# Antibody Fv variants against a 2Fe-2S ferredoxin-type protein

The target is a 2Fe-2S ferredoxin-type domain-containing protein from Pseudomonadota.

Target sequence: MSEPISVHVTTREGEQRTVTQGADHQTLMQVLYDEDIGVEAICGGCISCATCHVLIEPEWMSKLPERDQAELMLLQYAEHYDPDRSRLSCQLELGPEIDGMPLTIAPEE

Starting Fv, with each chain numbered sequentially: VH: QVQLVQSGAEVKKPGASVKVSCKGSGYTFTDYYIHWVRQAPGQRLEWIGEINPESGYTKYNQKFKGRVTLTVDISASTAYMELSSLRSEDTAVYYCARFDVEEGEFVSIWGQGTLVTVSS VL: DVVMTQSPLSLPVTPGEPASISCRSSQSFNERFLMFFLNWYLQKPGQSPQLLIYGVSNRASGVPDRFSGSGSGTDFTLKISRVEAEDVGVYYCMQLVVSPYTFGQGTKVEIK

A model of the two together, with the target as the first chain:
């Protein structure tokens, strides 16, 4: 069927890594969390909090689903919010449209 | 004065549709999402969905997907909620609301509510 | 869906006495990121809901200091230090973290 997708991650330390979707990953946050890249999943079961904050290149932002109000309000409160780049990785489903997407882990809050 | 003013009460028969309006004033209408919430008699508040007036983006509570449609008329600064295939359990007060953060403070602004009564 | 469970559902109070309302969520929320997303509303008879507390513990503009909020994790509390006659109505907690956004059942506060 469809091949697993990969994304290109710049960690908080500036390290660049390519991480590949595992068989049981459905969201970007799950990939990043399992690779120990510094995102957290602190909201038990809901996985909707600023600890999974990533910065996406503006050119790639148009390929992503629009942020809902909760994502926007949570991001707007984040210290390192960038309206043109900020997303919560728990809100991003993995699919072919984001294969090869570069992203940066937002600075720690 | 930011205000959300809703259309008047409606009485409908089962199977009909209703369209409730919500006019925003005192602010830039396209800058803020509009939410819809209902409250059946004696029941808790229940979120129906949200719409971004600028883009037309909508998100619905799964319980209402397929029966509810949220729209806007930007030139009239008005949001609409249409609920179809009405049943008696849809009898409720329907609110529009704006939730946002202004200068580090959460702001919650509600319309006055619109009673929709569904009866045979 | 995140279920919000309030206790008690009915709270008769004597004017001047304190009141306390509990709200428990079915999922834990990180306190650091709850600053806007766990809210308390009062719906007075015949009125739209009005915001009292946002982000667990912050009073909304114009809300008297007899109202206070606290909590973390799954357990949140609204307190009224001295109930006044204008405080009657139904109090709701609400989470605005995960869609669908959800409210508690309500706590009806009434005099006597």
């Amino acid at each position: 069927m469809s091949e697993p997708i990969s994304v290109h991650v710049t960690t908080r330390e500036g390290e660049q890594r390519t991480v590949t979707q595992g068989a049981d990953h459905q969201t970007l946050m799950q990939v990043l969390y399992d690779e120990d890249i510094g995102v957290e999943a602190i909201c038990g079961g809901c996985i909707s909090c600023a600890t999974c904050h990533v910065l996406i290149e503006p050119e790639w932002m148009s390929k992503l689903p629009e942020r809902d109000q909760a994502e926007l309000m949570l991001l707007q409160y984040a210290e390192h919010y960038d309206p043109d780049r900020s997303r919560l990785s728990c809100q991003l489903e993995l699919g072919p449209e984001i294969d090869g997407m570069p992203l940066t882990i937002a600075p720690e809050e | 004065q930011v205000q959300l003013v809703q259309s008047g009460a409606e009485v409908k028969k089962p199977g009909a549709s209703v369209k409730v309006s919500c006019k925003g004033s005192g602010y830039t209408f396209t800058d803020y999402y509009i939410h819809w919430v209902r409250q059946a008699p004696g029941q808790r508040l229940e979120w129906i969905g949200e719409i971004n007036p600028e883009s037309g983006y909508t998100k619905y509570n799964q319980k209402f997907k397929g029966r509810v449609t949220l729209t806007v008329d930007i030139s009239a600064s008005t949001a609409y909620m249409e609920l179809s295939s009405l049943r008696s359990e849809d009898t409720a007060v329907y609110y529009c609301a704006r939730f946002d953060v202004e200068e580090g403070e959460f702001v919650s602004i509600w319309g006055q509510g619109t009673l929709v009564t569904v009866s045979s | 869906d995140v279920v919000m469970t309030q206790s008690p559902l009915s709270l008769p109070v004597t004017p001047g006495e304190p009141a306390s309302i509990s709200c428990r969520s079915s999922q834990s929320f990180n306190e650091r990121f709850l600053m806007f997303f766990l809210n308390w509303y009062l719906q007075k008879p015949g009125q739209s809901p009005q915001l009292l507390i946002y982000g667990v513990s912050n009073r909304a503009s114009g809300v008297p200091d007899r109202f206070s909020g606290s909590g973390s994790g799954t357990d949140f509390t609204l307190k009224i230090s001295r109930v006044e006659a204008e405080d009657v109505g139904v109090y709701y907690c609400m989470q605005l973290v995960v869609s669908p956004y959800t409210f508690g059942q309500g706590t009806k506060v009434e005099i006597k």

Every structure and binding outcome described here is a computational prediction, not a measurement.

## 1. Light-chain Y101R

Light-chain Y101, in CDR-L3, rests against the target's helical A70 and hydrogen-bonds to its backbone. Y101R is predicted to impair binding, so the starting design remains the parent.

The variant cannot be placed reliably on the target, leaving its contacts unknown. Arginine can donate hydrogen bonds, but its flexible, charged side chain is likely a poor replacement for a ring that packs while holding a hydroxyl in position.

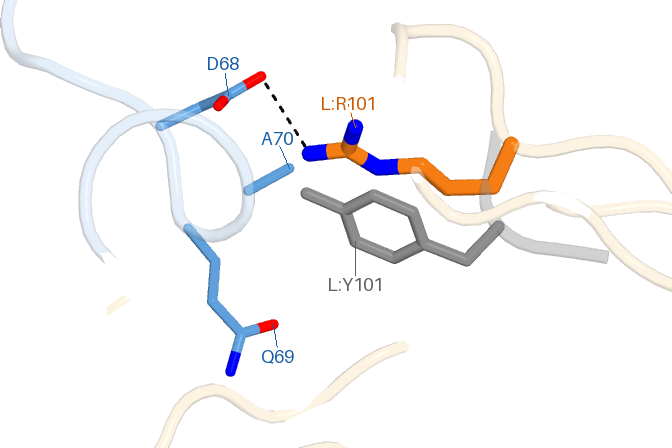
Light-chain Y101R, with the old side chain in gray, the new one in orange and target residues D68, Q69 and A70 in blue. In every panel, a dashed line is a polar contact in that particular model; the text counts only contacts that most of the models share.

## 2. Heavy-chain Y57K + light-chain V97W

Heavy-chain Y57, in CDR-H2, lies against target loop residues E66 and D68, while light-chain V97, in CDR-L3, touches target S48. Y57K + V97W on the target: a predicted severe impairment. Neither substitution is kept.

No dependable binding geometry emerges. Losing an aromatic ring at one site or adding bulk at the other could be responsible, and this variant cannot separate the two.

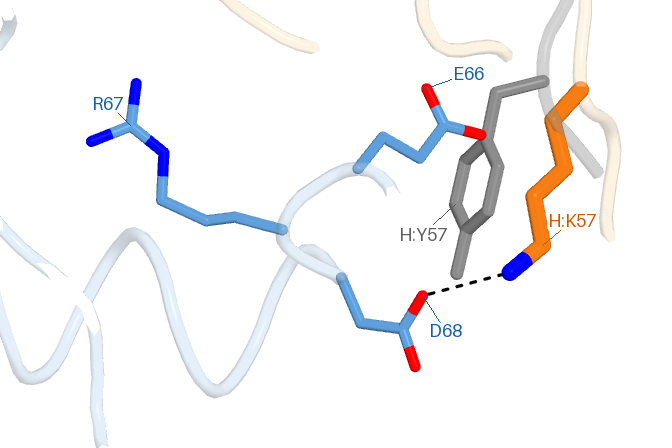
Heavy-chain Y57K beside target E66, R67 and D68.

## 3. Light-chain F33S

Light-chain F33, in CDR-L1, contacts target A50 and L74. The F33S form is predicted to grip the target more tightly and becomes the parent.

The serine hydrogen-bonds to the backbone of target S48, and neighboring light-chain R32 now reaches target L74. A small polar residue plausibly suits this spot because it can pair with the loop backbone while leaving room for its neighbor.

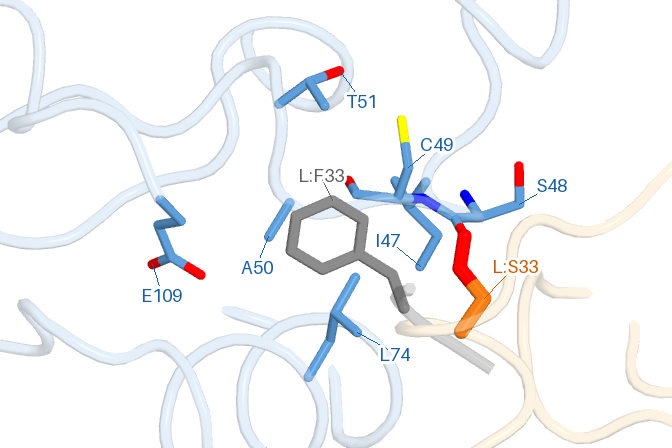
Light-chain F33S among target residues including S48, A50 and L74.

## 4. Heavy-chain D100E

Heavy-chain D100, in CDR-H3, only grazes target Q69 and M73. D100E is expected to make little difference to binding, and the parent keeps aspartate.

The longer side chain forms a hydrogen bond to target Q69, but light-chain R32 loses its contact with target L74. These changes may cancel, or the new bond may be worth little more than the bonds to water it replaces.

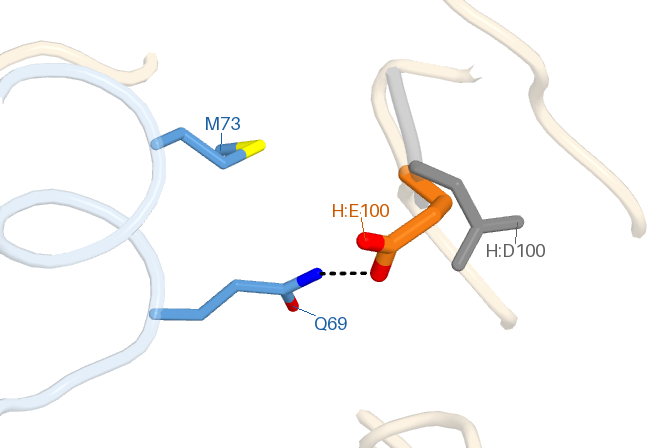
Heavy-chain D100E with target Q69 and M73.

## 5. Heavy-chain Y57K

Here lysine replaces heavy-chain Y57, which covers target E66 and D68, with no accompanying substitution. The computed result is a severe impairment, and the parent stands.

The model finds no reliable placement. Although lysine complements the two acidic residues in charge, that apparently cannot make up for the lost ring. Y57K could therefore be enough to explain variant 2, leaving the effect of light-chain V97W unknown.

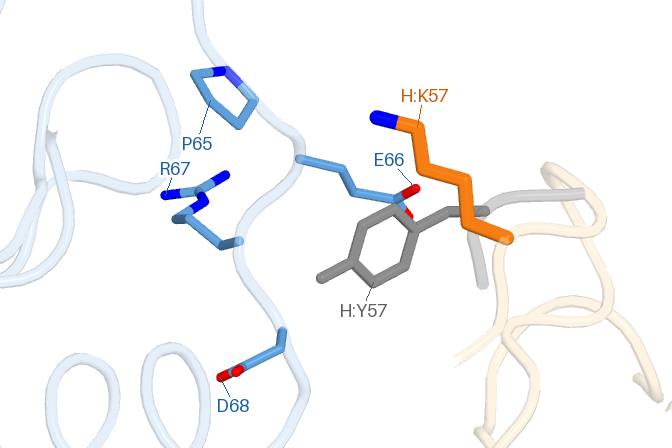
Heavy-chain Y57K alongside target P65 through D68.

## 6. Heavy-chain Y57Q

The same tyrosine over target E66 and D68 now becomes a neutral, polar glutamine. The Y57Q form is expected to grip far less tightly and is dropped.

Its bound arrangement is also uncertain. Since glutamine is uncharged, the problem it shares with lysine is more likely the loss of a broad, rigid surface.

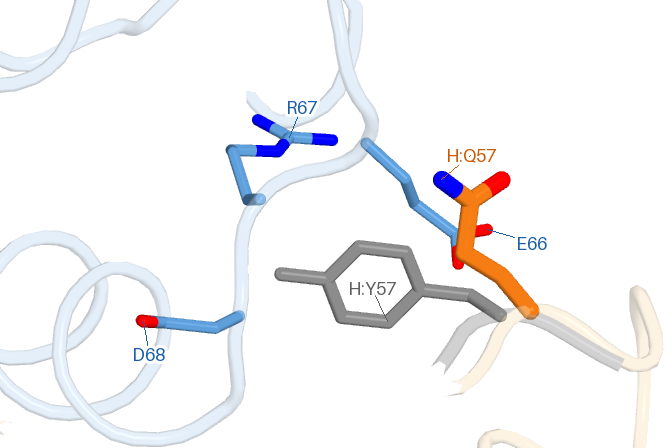
Heavy-chain Y57Q next to target E66, R67 and D68.

## 7. Light-chain R32W

Light-chain R32, in CDR-L1, touches target A50 and L74, hydrogen-bonds to the backbone of target Y77 and forms a salt bridge with target E109. R32W leaves predicted binding about the same, so arginine stays.

Tryptophan settles against target A50, Y77 and A78. Light-chain F29 gains contact with target I47, while heavy-chain Y33 loses contact with target D68. New packing seems to compensate for the lost polar interactions, suggesting that the salt bridge is replaceable.

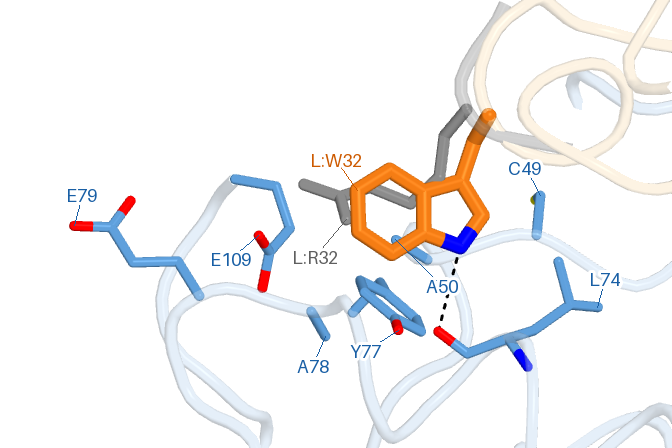
Light-chain R32W with target residues including A50, L74, Y77, A78 and E109.

## 8. Light-chain S28M

Light-chain S28, in CDR-L1, makes no consistent contact with the target. S28M on the target: a predicted wash, and it is not carried forward.

Methionine just brushes target C46. The position likely sits too near the rim for the extra hydrophobic surface to become usefully buried.

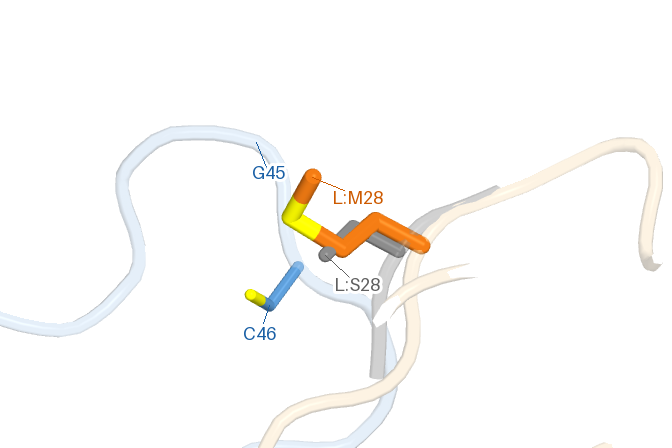
Light-chain S28M near target G45 and C46.

## 9. Heavy-chain Y57V

This variant puts a small, branched hydrophobic residue where heavy-chain Y57 meets target E66 and D68. The Y57V form is predicted to hold the target much less tightly, and the parent is unchanged.

There is no trustworthy complex to inspect. Hydrophobicity alone appears insufficient, perhaps because valine lacks the reach and flat face of tyrosine.

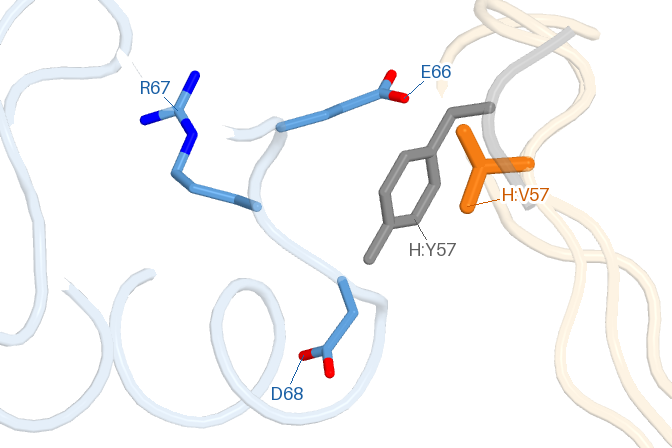
Heavy-chain Y57V beside target E66, R67 and D68.

## 10. Heavy-chain Y57W

Heavy-chain Y57, still resting on target E66 and D68, is exchanged for the larger tryptophan. Y57W is predicted to improve binding and joins light-chain F33S in the parent.

The indole retains both contacts and adds target R67. Heavy-chain E50 now presses against target D68, although light-chain V98 loses contact with target I47. Taken with lysine, glutamine and valine, this suggests that the loop, despite its charges, favors a wide aromatic face.

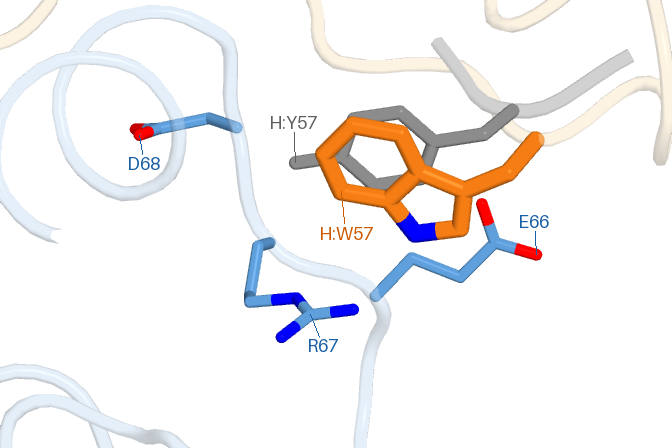
Heavy-chain Y57W with target E66, R67 and D68.

## 11. Heavy-chain S55N

Heavy-chain S55, in CDR-H2, hydrogen-bonds to target E66. S55N on the target: a large predicted impairment, so serine is retained.

Asparagine still makes that bond, but heavy-chain W57 loses target R67 and heavy-chain E50 loses its packing against target D68. Light-chain N30 and V98 pick up target I42 and I47, respectively. The larger residue may disturb the fit of CDR-H2, a cost that preserving one hydrogen bond would not offset.

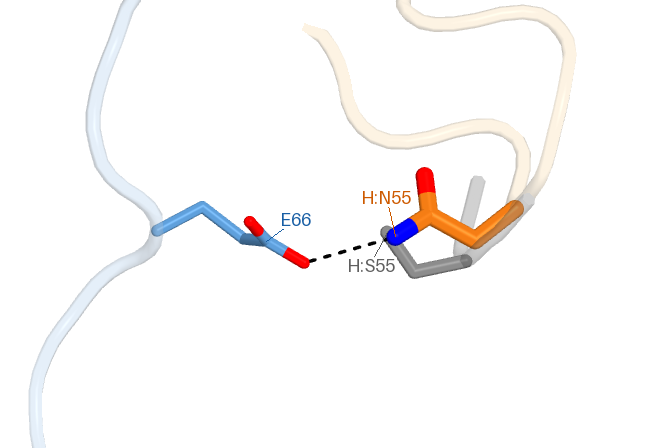
Heavy-chain S55N and target E66.

## 12. Light-chain Q27K + F37T

Both positions lie in light-chain CDR-L1: Q27 touches target I47, and F37 sits against M73 and L74 on the target helix. The Q27K + F37T form is predicted to grip more tightly, and both substitutions enter the parent.

Lysine keeps the I47 contact, whereas threonine scarcely reaches M73. Light-chain L96 gains target Q69 and A70, and light-chain N30 gains target C46. Removing the ring may let nearby loops seat closer, and lysine may suit the generally acidic target. Neither is tested alone, so the credit belongs to the pair.

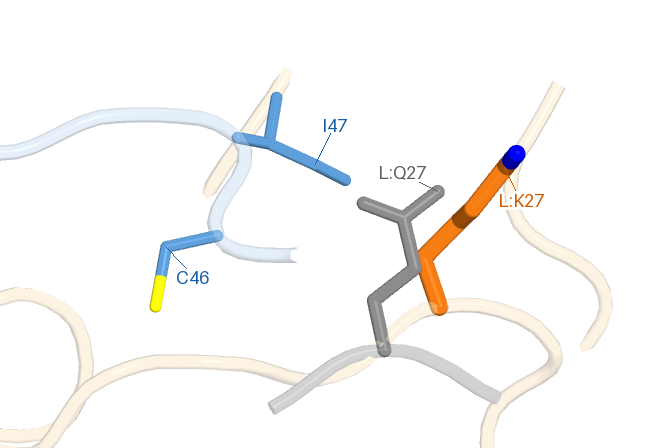
Light-chain Q27K near target C46 and I47.

## 13. Heavy-chain S55K

Lysine now replaces heavy-chain S55, a hydrogen-bond partner of target E66. S55K is expected to impair binding severely and is discarded.

The prediction does not settle on a binding mode. As with asparagine, size is a plausible cause: even a complementary charge may be no help where only a short side chain fits.

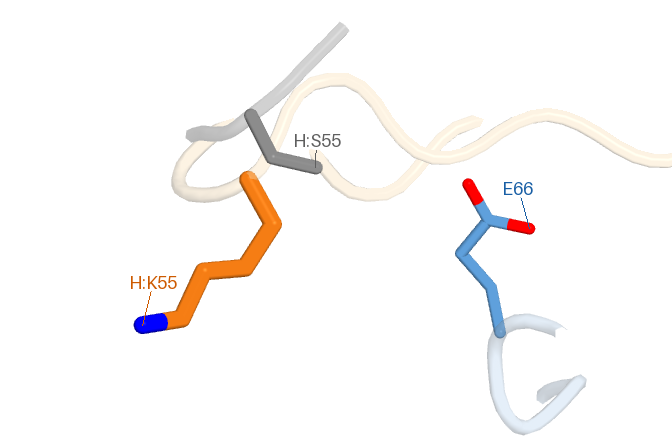
Heavy-chain S55K beside target E66.

## 14. Heavy-chain W57Y + light-chain Y101F

Heavy-chain W57 spans target E66 through D68, while light-chain Y101 contacts target Q69 and A70 and hydrogen-bonds to their backbone. W57Y + Y101F on the target: a major predicted impairment. The parent keeps both residues.

The heavy-chain tyrosine misses target R67, and the light-chain phenylalanine retains only packing against target A70. Among other shifts, light-chain L96 loses target Q69, and heavy-chain K59 replaces E50 in packing against target D68. Reversing variant 10 likely explains part of the decline. The missing hydroxyl may add to it, but its share is not isolated.

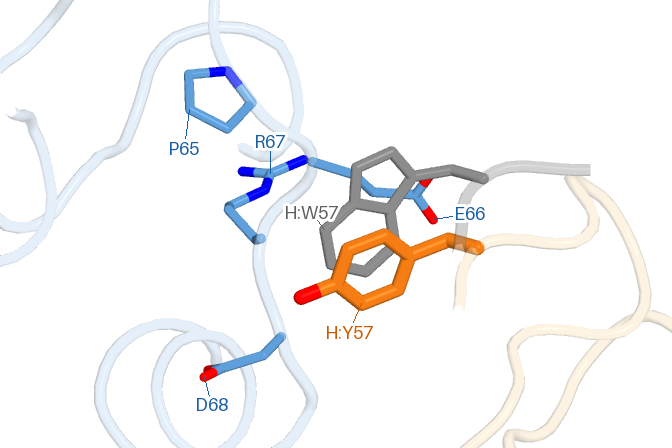
Heavy-chain W57Y alongside target P65 through D68.

## 15. Heavy-chain E50S

Heavy-chain E50, in CDR-H2, lies against target D68, bringing two negative charges close, and hydrogen-bonds to the backbone of target Q69. The E50S form is expected to grip less tightly, so glutamate stays.

Serine has no lasting target contact. Light-chain Y101 also loses its bond to the target Q69 backbone, and light-chain K27 and N30 lose target I47 and C46. Glutamate's reach and hydrogen bond apparently outweigh any repulsion.

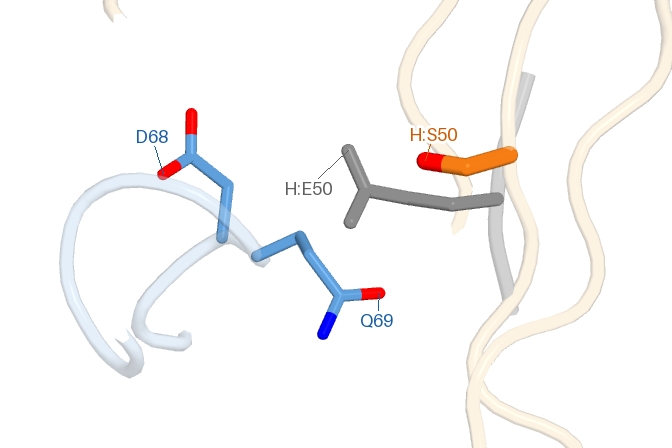
Heavy-chain E50S with target D68 and Q69.

## What the predictions favor

The best design carries heavy-chain Y57W and light-chain Q27K + F33S + F37T. It is predicted to bind far better than the start, with a confidently modelled interface.

Final sequence: VH: QVQLVQSGAEVKKPGASVKVSCKGSGYTFTDYYIHWVRQAPGQRLEWIGEINPESGWTKYNQKFKGRVTLTVDISASTAYMELSSLRSEDTAVYYCARFDVEEGEFVSIWGQGTLVTVSS VL: DVVMTQSPLSLPVTPGEPASISCRSSKSFNERSLMFTLNWYLQKPGQSPQLLIYGVSNRASGVPDRFSGSGSGTDFTLKISRVEAEDVGVYYCMQLVVSPYTFGQGTKVEIK

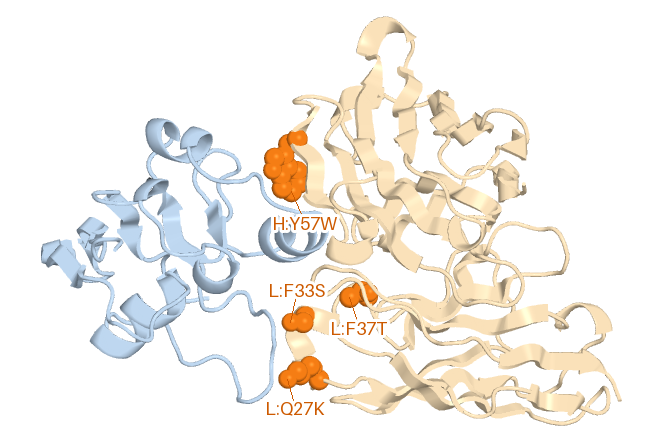
The final complex, with the target in pale blue, the binder in pale orange and the side chains that differ from the start as orange spheres.

Against the target's E66–D68 loop, the predictions favor a broad aromatic at heavy-chain 57, preferably tryptophan, a small hydrogen-bonding serine at heavy-chain 55 and glutamate at heavy-chain 50. Heavy-chain Y33, H35, N52 and K59 add polar contacts across target E66–Q69, though none is varied here.

At target Q69 and A70, the favored partner is tyrosine at light-chain 101, which supplies both packing and backbone hydrogen bonds. Farther along the helix, heavy-chain V101 and F106 and light-chain F36 and L96, also untested, cover target M73 and Y77. Near target S48, serine is preferred to phenylalanine at light-chain 33. Light-chain K27 and T37 are supported only as a pair, while heavy-chain 100 and light-chain 28 and 32 each tolerate the one substitution tried.

The predictions argue against nonaromatic residues at heavy-chain 57, larger ones at heavy-chain 55, serine at heavy-chain 50 and arginine at light-chain 101. Around the acidic loop, shape and hydrogen bonding appear to be better guides than charge matching alone.